Scientist: A methionine sits in a loop of our target, a polyhydroxyalkanoic acid synthase from Alphaproteobacteria, where a nanobody closes around it. Both chains are numbered sequentially, with no antibody scheme.

The target: MAETIKVDIPHKLGRPGARQRIDEGFAKLRQDMLGGMVKFEDTWTGDHLDFRARVMGQTVTGRLDILEEHVHVEVDLPMFLASIAEKLKGRLRKEGQVLLEKK

The starting nanobody: EVQLQASGGGLVQAGGSLRLSCAASRSLSDLLIMGWYRQAPGKQRELVASILVTGRTRYPDSVKGRFAISRDNAENTVYLQMNSLKPEDTAVYYCNTIGFDFRAFWGQGTQVTVSS

Predicted starting complex, target first:
């Protein structure tokens, strides 16, 4: 059974500012993750993002909503990653906090 | 900040074997996924093996049954055992990792040449 991790990340950037930071973070992920060897798909609908990535034979899907003071993130983990879900959730929260930190 | 050092490439006859090594500058338990890619001249880089921090492995059909990835946590090293090598396995092989901070790091390539 797959597991979905859910994280809420506070921010003070406003919706457009948070959107820009998230776009920059995803662009950096594509660039860092194998020089184009990652098939990454994302679709914005307003302040809602759906994404899918295939990395090293693993399929990861998720979604993200930008709210005025929070970004809500859900990531669907394949079953073989379920045993490290809490570690992944903690790291996602930490990296997201860094990404959305006001300068 | 993960540095990866790949080694073990060389010239081998078809049907032969080679074992590649990828030494990491930090504990393998801090790395989410490690993998091996290869790139032949004029071709796109392709994944040939991956291993999760959990130990689970995956391979594309082109090498399944012939290649085996493994890890040695005491040596902070990941290995690629390549058996029944074919001339089409000739390529530069690269190891790669993604940490739990979602940053990716690449090693230098090591040349594998399989002669008929």
């Amino acid at each position: 059974m797959a597991e979905t991790i859910k994280v809420d990340i506070p921010h003070k950037l406003g919706r457009p500012g948070a959107r820009q930071r998230i776009d920059e973070g995803f662009a950096k992920l594509r660039q860092d993750m194998l020089g184009g060897m990652v098939k990454f798909e994302d679709t914005w609908t307003g302040d809602h993002l759906d994404f899918r990535a295939r990395v090293m034979g693993q399929t990861v899907t998720g979604r993200l909503d930008i709210l005025e003071e929070h970004v809500h993130v859900e990531v669907d983990l394949p079953m073989f990653l379920a045993s490290i879900a809490e570690k992944l959730k903690g790291r996602l929260r930490k990296e997201g906090q860094v990404l959305l930190e006001k300068k | 900040e993960v540095q990866l050092q790949a080694s073990g490439g060389g010239l081998v006859q078809a049907g032969g074997s080679l074992r590649l090594s990828c030494a990491a500058s930090r504990s393998l338990s801090d790395l989410l996924i490690m993998g091996w890619y290869r790139q032949a001249p004029g071709k796109q880089r392709e994944l040939v093996a991956s291993i999760l921090v959990t130990g689970r492995t995956r391979y594309p059909d082109s090498v399944k049954g012939r290649f085996a990835i493994s890890r040695d946590n005491a040596e902070n090293t990941v290995y690629l055992q390549m058996n029944s090598l074919k001339p089409e396995d000739t390529a530069v092989y690269y190891c790669n990792t993604i940490g739990f901070d979602f940053r990716a790091f690449w090693g230098q390539g090591t040349q594998v040449t399989v002669s008929s």

How do they meet?

Colleague: Every structure and change in binding here is a prediction, never a measurement. That methionine is Met56. The nanobody's framework covers it and the target's Leu34 and Met37, while the binding loops, CDR1 to CDR3, reach helices bearing Phe80, Ile84 and Arg91.

Scientist: What about proline in place of Arg58 in CDR2, with asparagine in place of Asp101 in CDR3?

Colleague: Computed binding goes down. Arg58 rests against the target's Gln58 and Phe80, and Asp101 lies near the like-charged Glu95. The variant has no reliable placement. Proline may distort the backbone, but the two mutations can't be separated.

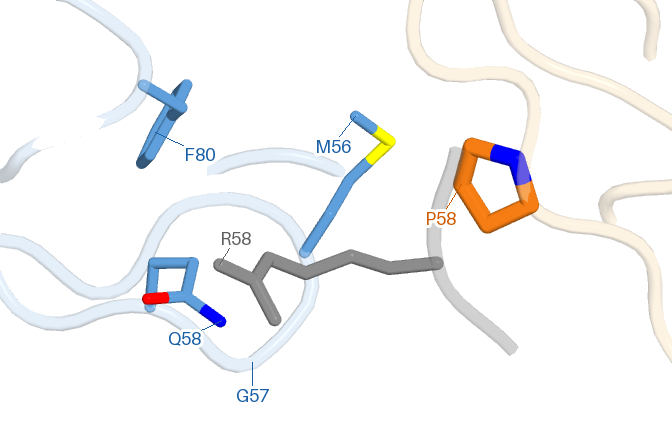
Proline in place of Arg58, near Gln58 and Phe80, with the old side chain gray, the new one orange and target residues blue. Each close-up shows one of several predicted models, with close polar atoms joined by dashes; the description keeps to bonds found in a majority of the models.

Scientist: And tryptophan in place of Thr54, in CDR2?

Colleague: Predicted binding is weaker. Threonine only grazes the target's Ser83 and Ile84, and with tryptophan the complex is uncertain. The large ring may not fit beside that helix.

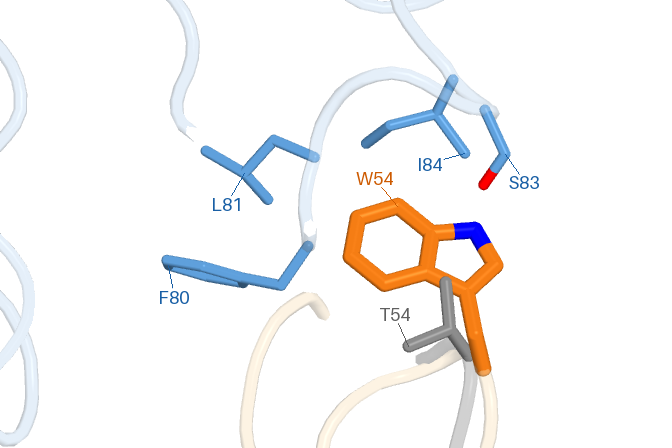
Tryptophan in place of Thr54, near Ser83 and Ile84.

Scientist: How does lysine in place of Arg58 fare?

Colleague: It is predicted to be helpful, and becomes the working design. Lysine keeps the positive charge and still lies against the target's Phe80, but leaves Gln58, while the binder's Phe100 leaves Leu88. Those losses don't explain the gain.

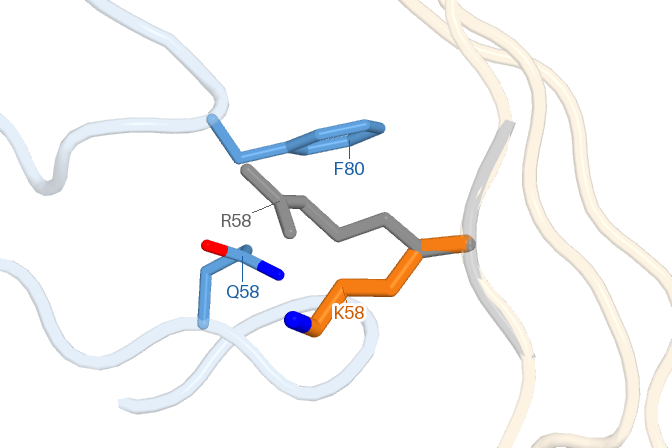
Lysine in place of Arg58, near Gln58 and Phe80, with the old binder laid onto the new pose.

Scientist: What happens with glutamate in place of Arg103, in CDR3?

Colleague: Computed binding falls. Arginine just brushes the target's Asp32, and the variant's position is unclear. Putting one acid near another plausibly causes repulsion.

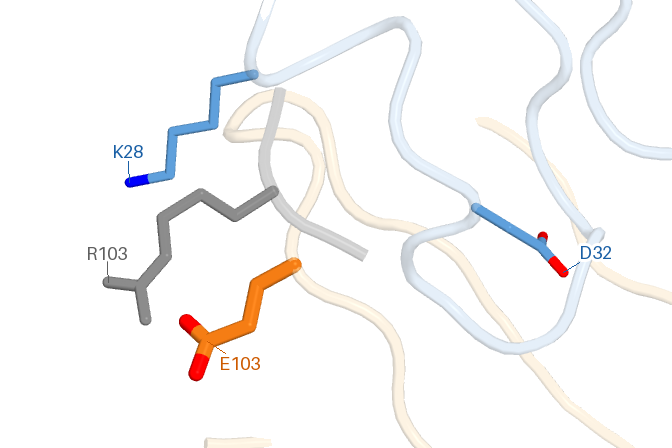
Glutamate in place of Arg103, near Lys28 and Asp32.

Scientist: Suppose we have threonine in place of Arg56, in CDR2, and isoleucine in place of Asp101?

Colleague: The pair is predicted to be harmful. Arg56 hydrogen-bonds to the backbone of the target's Met79 and leans on Phe80, while Asp101 skims Arg91 and Glu95. No dependable arrangement emerges. Threonine's short reach or a greasy isoleucine among charges could be responsible.

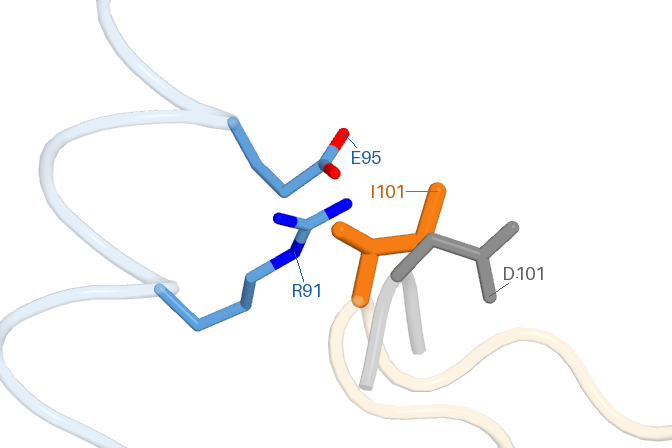
Isoleucine in place of Asp101, near Arg91 and Glu95, with the variant laid onto the earlier pose.

Scientist: And asparagine in place of Arg56, alone?

Colleague: Predicted binding is about unchanged, and the working design keeps arginine. Asparagine gives up the bond to the target's Met79 and only grazes Phe80 and Ser83, so that bond seems dispensable.

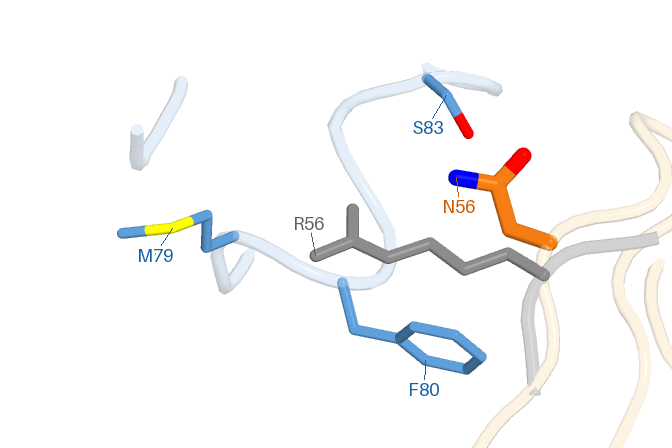
Asparagine in place of Arg56, near Met79, Phe80 and Ser83.

Scientist: What of methionine in place of Lys58, with tryptophan in place of Asn96 in CDR3?

Colleague: Computed binding drops. Position 58 shifts from the target's Phe80 to Met56, and position 96 from Met56 to Leu34. The binder's Leu47 gains Met37 and Ser50 gains Met56, but Trp106 loses Met37. The added hydrophobic bulk appears to reshuffle the packing without improving it.

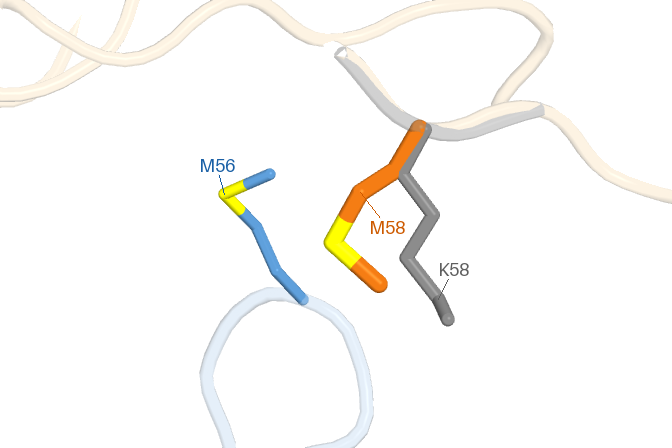
Methionine in place of Lys58, near Met56, with the old binder laid onto the new pose.

Scientist: How about lysine in place of Leu32, in CDR1, and threonine in place of Phe100, in CDR3?

Colleague: Predicted binding is much weaker. Leu32 nestles against the target's Ile84 and Leu88, and Phe100 against Lys87 and Arg91. The variant can't be placed with confidence. Both mutations remove hydrophobic surface facing the helix, and either could be costly.

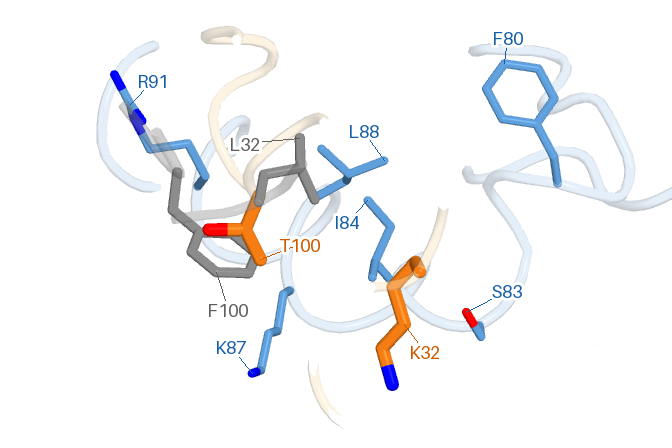
Lysine in place of Leu32 and threonine in place of Phe100, near Ile84, Lys87, Leu88 and Arg91.

Scientist: What does asparagine in place of Gly35, in CDR1, do?

Colleague: Computed binding goes up, and the working design adopts it. Glycine hardly reaches the target's Met56, whereas asparagine sits against it, probably filling a gap. The binder's Val53 also gains contact with Lys87, and Thr54 meets and hydrogen-bonds to Ser83.

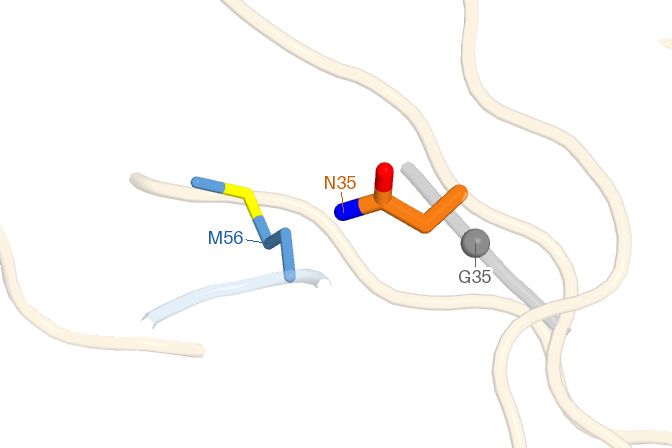
Asparagine in place of Gly35, near Met56.

Scientist: And lysine in place of Phe100?

Colleague: That is predicted to be very harmful. The ring lies against the target's Arg91, and lysine leaves the docking unresolved. An aromatic face suits arginine's flat, charged group, while another positive charge would likely repel it.

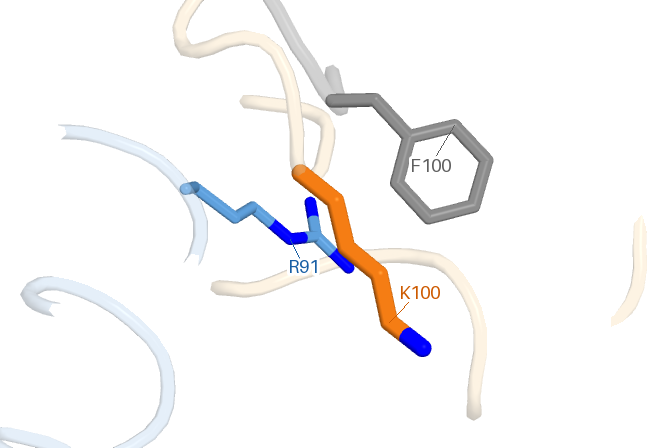
Lysine in place of Phe100, near Arg91, with the variant laid onto the earlier pose.

Scientist: What about methionine in place of Val53 with tyrosine in place of Arg56, both in CDR2?

Colleague: Computed binding falls sharply. Val53 touches the target's Lys87, and Arg56 reaches Met79 and Phe80. The variant has no trustworthy structure. Longer methionine or a stiff ring might crowd the helix, but neither is isolated.

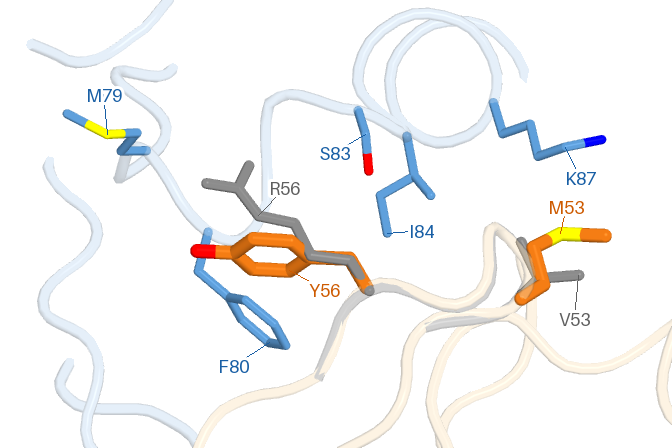
Methionine in place of Val53 and tyrosine in place of Arg56, near Met79, Phe80 and Lys87, with the variant laid onto the earlier pose.

Scientist: And serine in place of Asp30, in CDR1, with leucine in place of Phe102, in CDR3?

Colleague: Predicted binding is far weaker. Asp30 makes a backbone hydrogen bond to the target's Arg91, and Phe102 lies against Arg91, Leu92 and Glu95. How the variant sits is uncertain. Serine could keep a backbone bond, which casts suspicion on losing the ring, though the lost negative charge may matter too.

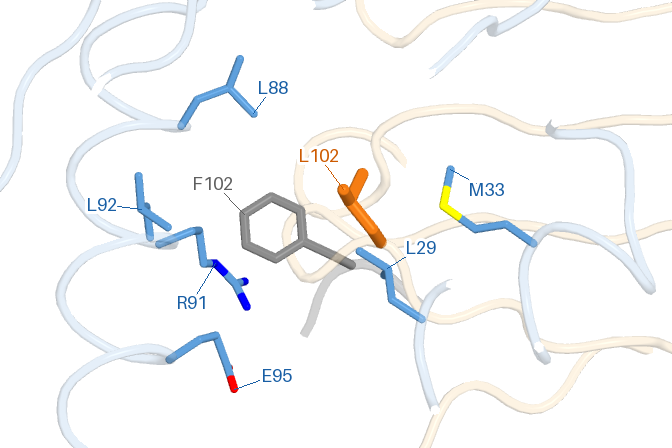
Leucine in place of Phe102, near Arg91, Leu92 and Glu95.

Scientist: Suppose glutamate in place of Val53 accompanies lysine in place of Phe100?

Colleague: Computed binding goes down steeply. Glutamate turns valine's contact with the target's Lys87 into a salt bridge, but Lys100 has no lasting partner. The binder's Phe102 gains Ile84, while Leu52 loses Leu81 and Ile84, and Thr54 loses its bond to Ser83. The bridge apparently can't offset Lys100, which is predicted to be very harmful alone.

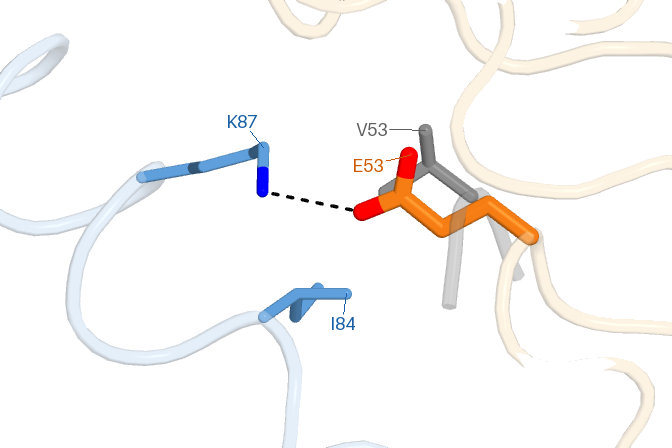
Glutamate in place of Val53, near Ile84 and Lys87.

Scientist: How do asparagine in place of Thr54 and asparagine in place of Thr57, in CDR2, fare?

Colleague: Predicted binding is stronger, and both join the working design. Like threonine, Asn54 touches the target's Ile84 and hydrogen-bonds to Ser83, but its amide adds a bond to Ser83's backbone. Position 57 skims Phe80 either way, and the binder's Lys58 gains a bond to Met56's backbone. The new bonds may explain the gain, though the mutations share the credit.

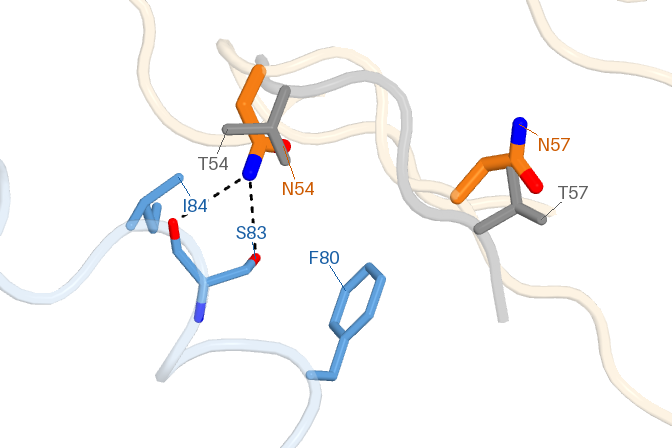
Asparagine in place of both Thr54 and Thr57, near Phe80, Ser83 and Ile84.

Scientist: What about proline in place of Ile98 and threonine in place of Ala104, in CDR3?

Colleague: Together they are predicted to be helpful, and are carried forward. Proline gives up isoleucine's contact with the target's Leu34. Threonine trades alanine's contacts with Met33 and Leu34 for side-chain and backbone hydrogen bonds to Asp32.

Elsewhere, the binder's Ile33 meets Leu81, Gly99 makes a backbone bond to Arg91, and Asp101 forms a salt bridge with Lys28, while Phe102 leaves Arg91 and Leu92. The loop seems to resettle, perhaps stiffened by proline, but neither mutation is tested alone.

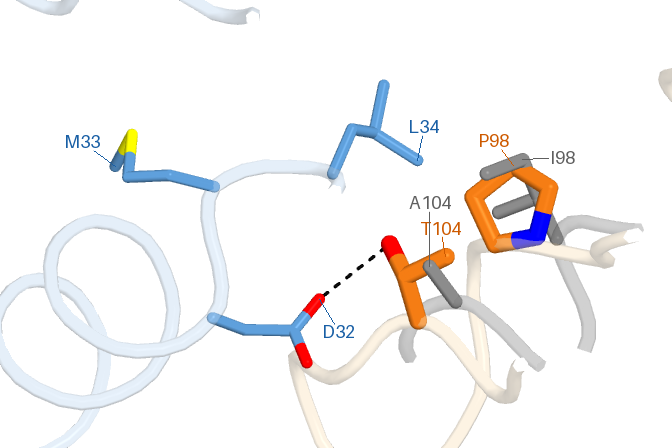
Proline in place of Ile98 and threonine in place of Ala104, near Asp32, Met33 and Leu34.

Scientist: And histidine in place of Asn35, with glutamate in place of Asn57?

Colleague: Computed binding goes down, so both asparagines stay. Histidine doesn't hold asparagine's contact with the target's Met56, position 57 still grazes Phe80, and the binder's Gly99 loses its bond to Arg91. The ring may be too bulky, though glutamate could contribute.

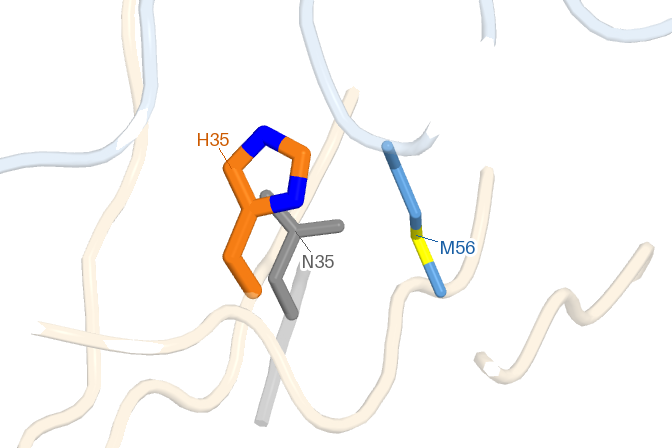
Histidine in place of Asn35, near Met56.

Scientist: Which design comes out best?

Colleague: The one carrying Asn35, Asn54, Asn57, Lys58, Pro98 and Thr104. Its predicted binding is far stronger than the starting nanobody's, with moderate confidence in the interface.

Its sequence: EVQLQASGGGLVQAGGSLRLSCAASRSLSDLLIMNWYRQAPGKQRELVASILVNGRNKYPDSVKGRFAISRDNAENTVYLQMNSLKPEDTAVYYCNTPGFDFRTFWGQGTQVTVSS

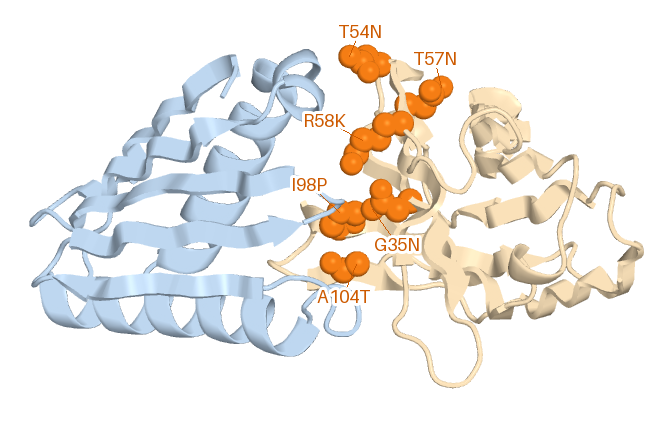
The final complex, with the target pale blue, the binder pale orange and side chains that differ from the start as orange spheres.

Scientist: So what does this target want from a binder?

Colleague: The predictions favor close packing around its methionines: the binder's Ile33, Asn35 and Leu47 on Met56, and Tyr37, Arg45 and Trp106 on Met37. Along the helix from Phe80 to Arg91, they favor hydrophobic Leu32, Leu52 and Val53, with Lys58 on Phe80. Aromatic Phe100 meets Arg91, and Phe102 lies between Leu29 and Leu99.

They also favor compact polar partners, with the binder's Asn54 at Ser83, Thr104 at Asp32 and Asp101 at Lys28, though that evidence comes from paired mutations. They disfavor lysine at binder position 100, glutamate at 103 and tryptophan at 54, and, less certainly, losing Leu32 or Phe102 or putting histidine at 35.